The target is small nuclear ribonucleoprotein G.

Target sequence: MSKAHPPELKKFMDKKLSLKLNGGRHVQGILRGFDPFMNFVIDECVEMATSGQQNNIGMVVIRGNSIIILEALELV

Starting minibinder sequence: MRRRRADEADGDLYPARSPRDALRIMARRLRRRYGAAIARAFRRLVREAFGGMDDDQVFAGLRHLFRRFAEEVRRAQ

All structures and binding outcomes described here are computed rather than measured.

## Variant 1: Y34Q

Y34Q yields a binder that is predicted to grip the target far more firmly than the starting design. Position 34, in the binder's second helix, rests against target F37 as either tyrosine or glutamine, so the contacts do not explain the gain. A smaller, more polar side chain may suit these surroundings better. Y34Q becomes part of the parent sequence, the best design so far, on which the next variant is built.

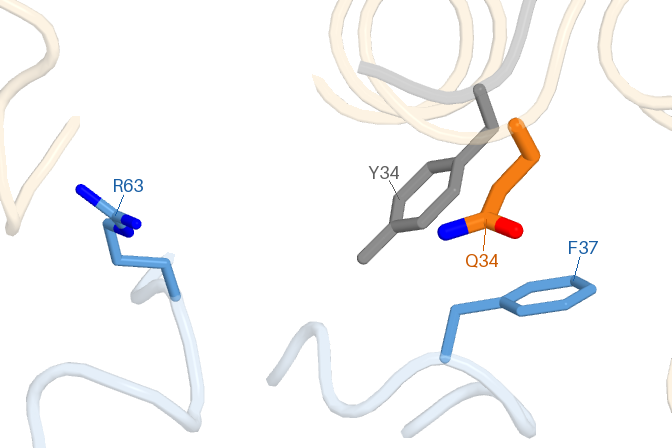
Y34Q beside target F37 and R63, with the old side chain in gray, the new one in orange and target residues in blue. Dashes in these pictures mark polar contacts in a single prediction; the text goes by what most predictions agree on, which may be fewer bonds.

## Variant 2: I25A

Engineered into the parent sequence, I25A greatly loosens predicted binding. The isoleucine, in helix 2, lies against target V61, which alanine hardly reaches. Cutting the side chain back to a methyl group probably leaves a gap in a hydrophobic contact. The parent sequence keeps I25.

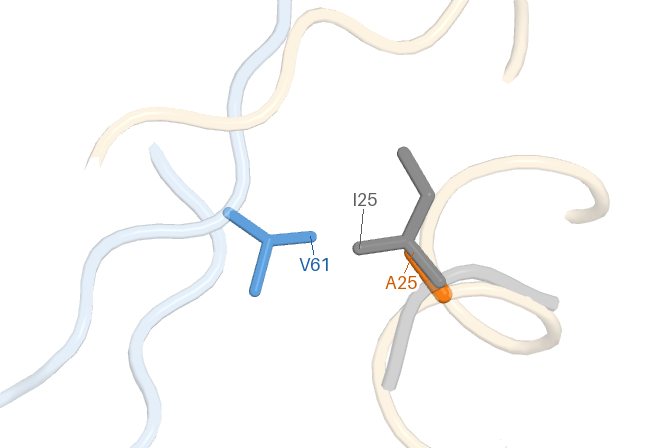
I25A beside target V61.

## Variant 3: Q34Y and V46A

The binder carrying Q34Y and V46A falls far short of the parent sequence in predicted binding. The restored tyrosine still meets target F37, while position 46, in helix 3, has no lasting contact with the target before or after. Elsewhere, binder F66 loses touch with target V41. Undoing Y34Q could account for the drop, although a contribution from V46A cannot be excluded. Neither change is kept.

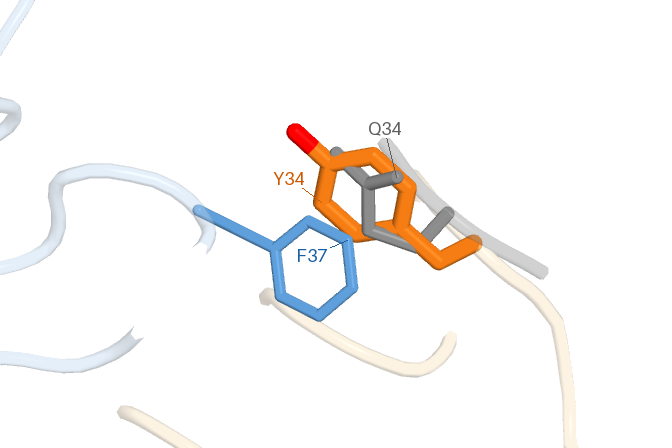
Q34Y beside target F37.

## Variant 4: R63Y

R63Y gives a binder expected to hold the target less firmly than the parent sequence does. Binder R63, in helix 4, leans on target M13 and forms a salt bridge with target D14. Tyrosine retains the M13 contact and reaches target K10, but has no positive charge to pair with the aspartate. Binder A70 also gains contact with target P36, while binder M26 loses target V41. The new packing apparently does not repay the lost salt bridge, and the arginine stays.

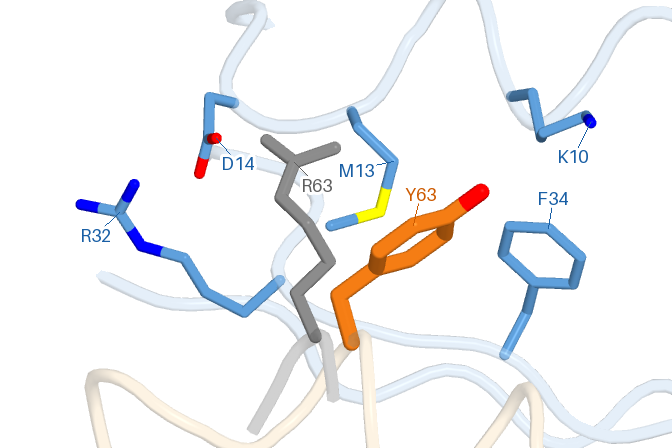
R63Y among target K10, M13, D14, R32 and F34.

## Variant 5: Q34L and V73M

Introduced together, Q34L and V73M sharply weaken predicted binding. In the parent sequence, Q34 touches target F37, and V73, in helix 4, touches target P36 and F37. This variant cannot be placed reliably on the target, so there are no new contacts to interpret, and the result does not separate the two changes. Both are dropped.

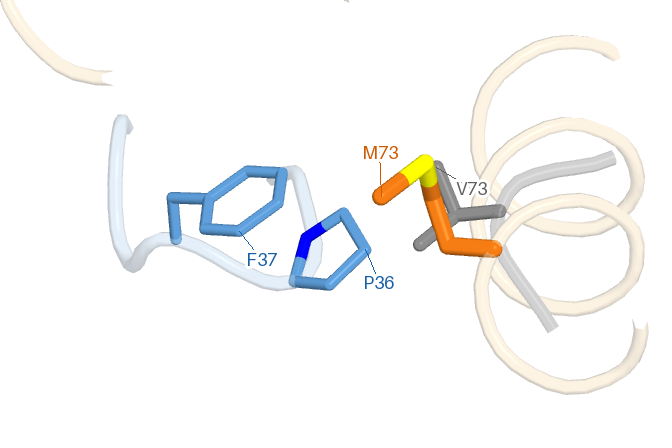
V73M beside target P36 and F37.

## Variant 6: Q34M

With Q34M, the binder underperforms the parent sequence by a wide margin in modelled binding. Methionine touches target F37 as glutamine does, so the contacts offer no explanation. Because the two side chains are similar in length, the comparison suggests that glutamine's polar amide matters more than its size. Q34 is retained.

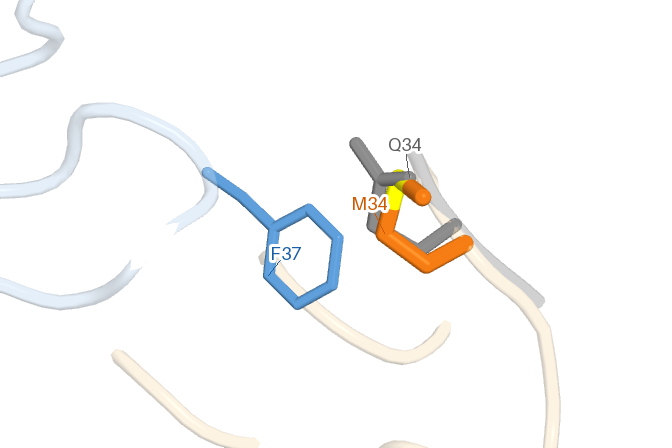
Q34M beside target F37.

## Variant 7: F66W

F66W yields a binder with a much weaker predicted grip than the parent sequence. From helix 4, the phenylalanine lies across target G33, F34, D35 and V41. Tryptophan keeps F34 and D35 but loses G33 and V41. A larger ring need not cover more of the target, and this one probably cannot settle into the space that phenylalanine fills. F66 stays.

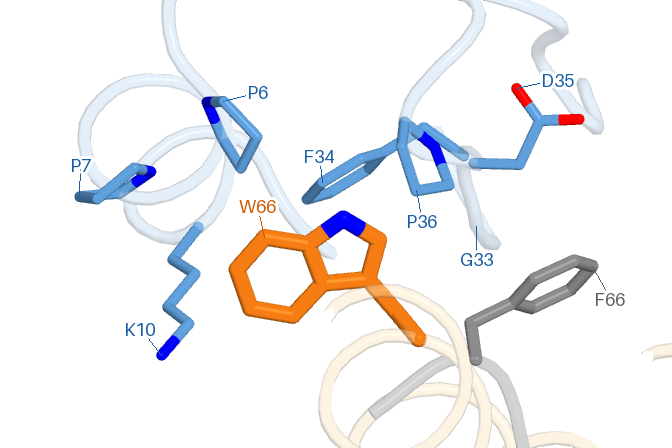
F66W among target P6, P7, K10, G33, F34, D35 and P36.

## Variant 8: L13I

Placed in the parent sequence, L13I leaves predicted binding about the same. The leucine, on the binder's strand, touches target V60, whereas isoleucine also reaches target L21, R25 and I62. These extra neighbours bring no clear benefit, perhaps because the two isomers bury a similar amount of hydrophobic surface. The change is not carried forward.

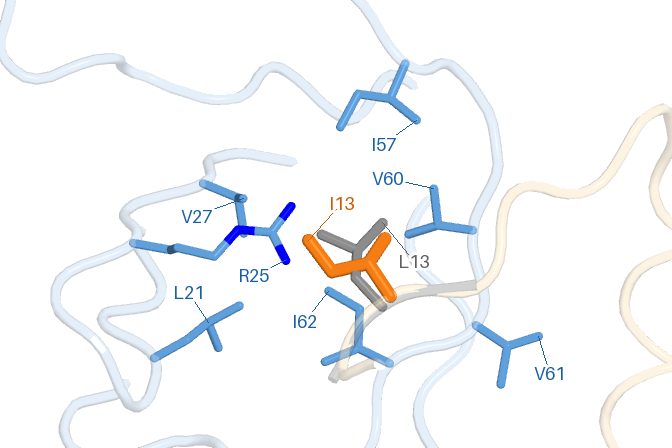
L13I among target residues including L21, R25, V60 and I62.

## Variant 9: Q34L

Carrying Q34L alone, the binder is predicted to bind far less well than the parent sequence. Leucine still meets target F37, but other contacts disappear: binder M26 with target V41, binder I38 with target F37, and binder F69 with target P36. Tyrosine, methionine and leucine all trail glutamine, which suggests that this site prefers a polar amide despite its aromatic neighbour. The parent sequence keeps Q34.

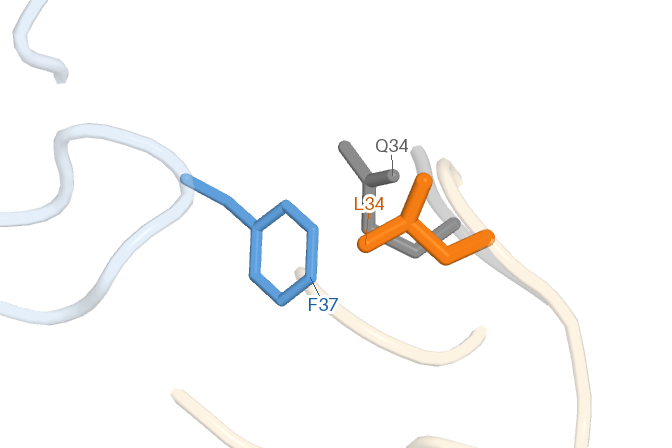
Q34L beside target F37.

## Variant 10: I25L

I25L produces a binder expected to grip less firmly than the parent sequence. Leucine only grazes target V61, against which isoleucine sits snugly, and a new contact between binder L62 and target R32 does not make up the difference. Taken with the alanine result, this suggests that position 25 needs both bulk and a suitable shape, with branching close to the backbone. I25 stays.

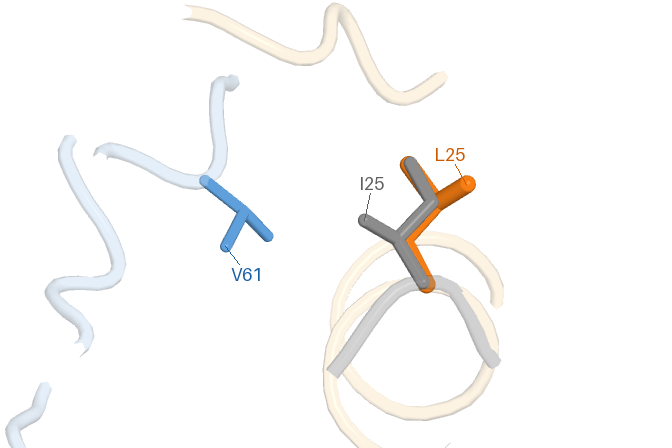
I25L beside target V61.

## Variant 11: F59R

Engineered into the parent sequence, F59R tightens predicted binding. The phenylalanine, in helix 4, rests on target R32, D43 and M59. Arginine gives up R32, keeps the other contacts and adds a salt bridge to D43, while binder L62 picks up target R32. Arginine probably suits this mixed surface because its hydrocarbon stem can lie along the methionine as its charged tip pairs with the aspartate. F59R joins Y34Q in the parent sequence.

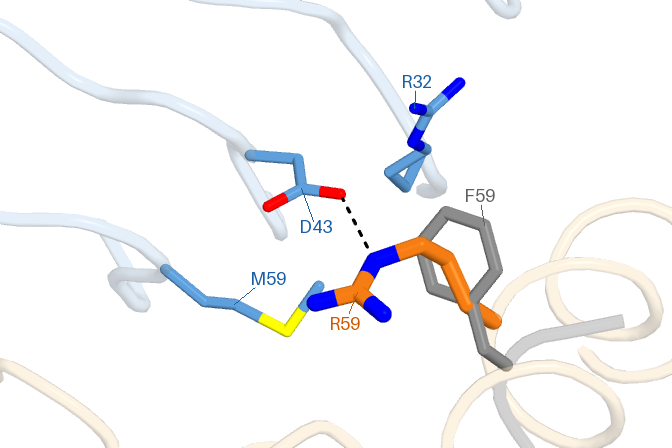
F59R among target R32, D43 and M59.

## Variant 12: F66I

The binder bearing F66I underperforms the parent sequence in computed binding. Isoleucine maintains contact with target G33, F34 and D35 but misses V41, while binder A70 gains target P36. Both this smaller side chain and the larger tryptophan lose target V41, so phenylalanine appears to have the size and shape needed to span the patch. F66 is retained.

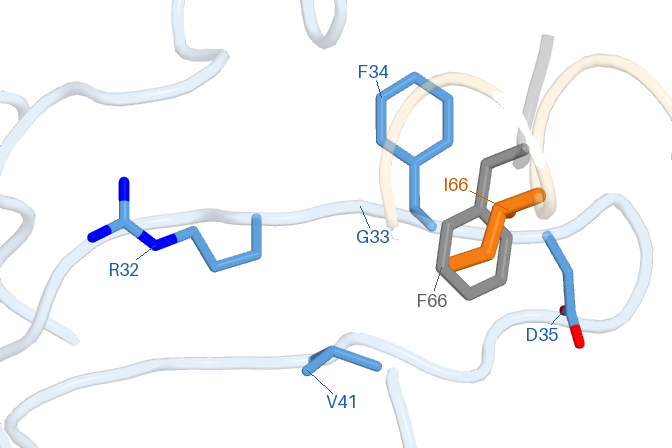
F66I among target R32, G33, F34, D35 and V41.

## Variant 13: Y14V and M26I

Y14V and M26I together yield a binder predicted to hold the target more firmly than the parent sequence does. On the binder's strand, valine loses the tyrosine's packing against target V61 and R63 but preserves the backbone hydrogen bond to V61. In helix 2, isoleucine keeps the methionine's contacts with target N39 and V61 and gives up D35 and V41.

Elsewhere, binder A70 gains target P36, binder D12 loses a hydrogen bond to target S66, and binder R29 no longer sits close to the similarly charged target R63. Reduced repulsion may help, as may valine's preference for strands, but neither change can be credited alone. Both enter the parent sequence.

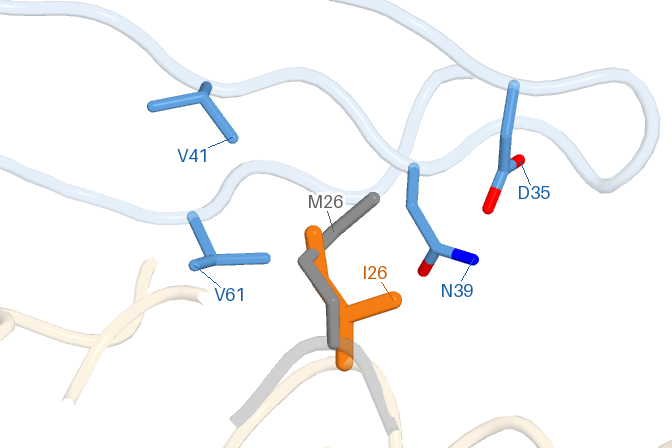
M26I among target D35, N39, V41 and V61.

## Variant 14: D12Y and A22Y

Added to the parent sequence, D12Y and A22Y loosen predicted binding. Binder D12, in a loop, forms a salt bridge and a backbone hydrogen bond with target R63 and touches target S66. Tyrosine sacrifices the salt bridge, adding contacts with target L21 and R25 and a hydrogen bond to the backbone of target N22. In helix 2, binder A22 touches only target M59, whereas tyrosine also reaches target V41, I42, V60 and V61 and hydrogen bonds to the I42 backbone.

Meanwhile, binder R29 and R32 both end up near target R63. Poorer charge pairing or crowding may outweigh the added packing, though the two changes cannot be judged separately. Neither is kept.

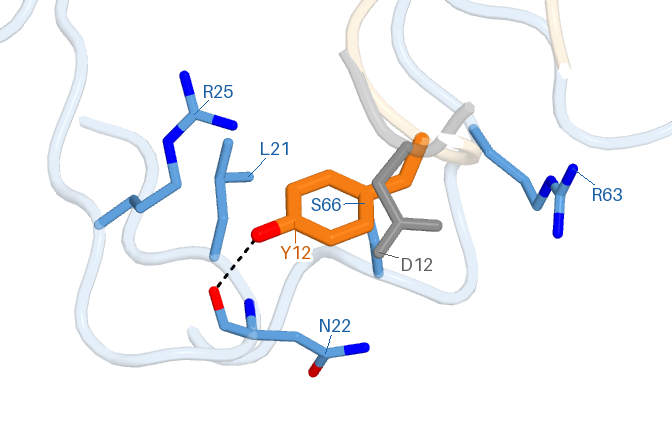
D12Y among target L21, N22, R25, R63 and S66.

## Variant 15: G11R and L13M

With G11R and L13M, the binder roughly matches the parent sequence in predicted binding. Loop position 11 only brushes target R63 as either glycine or arginine. At position 13, methionine keeps the leucine's contacts with target V60 and I62 and trades target R25 for V27. Unless the changes offset each other, this again suggests that position 13 accepts several hydrophobic side chains. The parent sequence is unchanged.

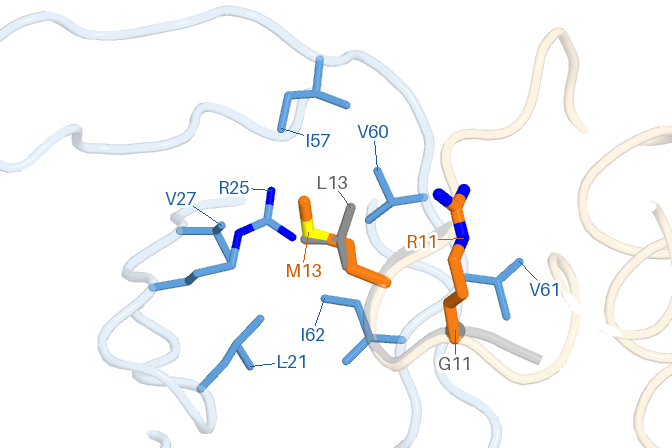
L13M and G11R, with target residues including R25, V27, V60 and I62.

## Variant 16: L62D

L62D gives a binder expected to grip far less firmly than the parent sequence. The leucine, in helix 4, lies against target R32. Aspartate, despite its complementary charge, makes no stable contact with the target. Binder R59 also loses its salt bridge to target D43 and binder F66 loses target V41, although binder A60 gains target M59. The short, charged side chain probably both removes useful packing and disturbs the nearby charge pair. L62 stays.

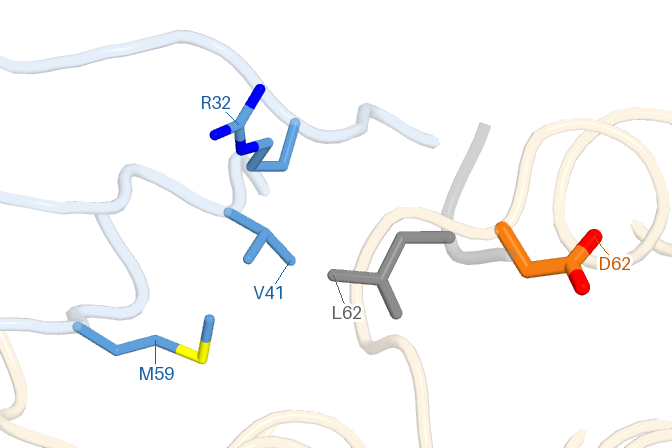
L62D with target R32, V41 and M59.

## What the target wants from a binder

The best design overall is variant 13, which carries Y14V, M26I, Y34Q and F59R. It is predicted to bind far better than the starting design, and its interface is modelled with confidence.

Final sequence: MRRRRADEADGDLVPARSPRDALRIIARRLRRRQGAAIARAFRRLVREAFGGMDDDQVRAGLRHLFRRFAEEVRRAQ

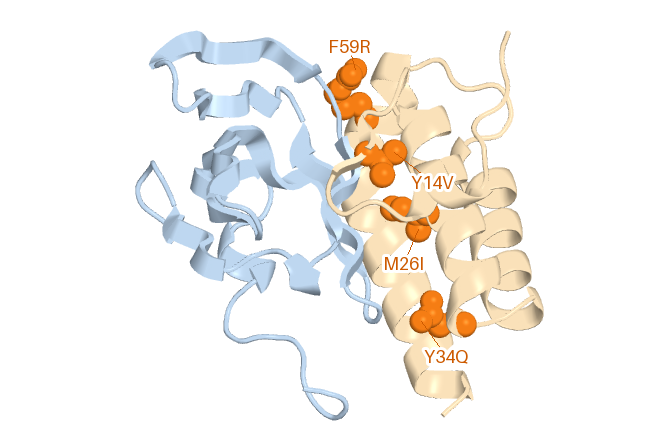
The final complex, with the target in pale blue, the binder in pale orange and the side chains that differ from the start as orange spheres.

The predictions favor a binder whose positions 12, 14 and 16 form backbone hydrogen bonds with target R63, V61 and M59, respectively. Along this stretch, binder D12 adds a salt bridge, and position 13 appears tolerant of medium-sized hydrophobic side chains. From helix 2, isoleucine at 25 is preferred against target V61, and binder V14 and I26 are favored as a pair.

Around target P36 and F37, the modelled binder supplies hydrophobic L30, I38, F69, A70 and V73, yet glutamine is strongly preferred at position 34. Helix 4 does best with phenylalanine at 66, leucine at 62, and arginines at 59 and 63 to pair with target D43 and D14.

The predictions argue against shrinking or reshaping binder I25, resizing F66, placing tyrosine, methionine or leucine at 34, putting aspartate at 62, or trading salt bridges for aromatic bulk. They favor a close fit and well-matched charges over simply touching more of the target.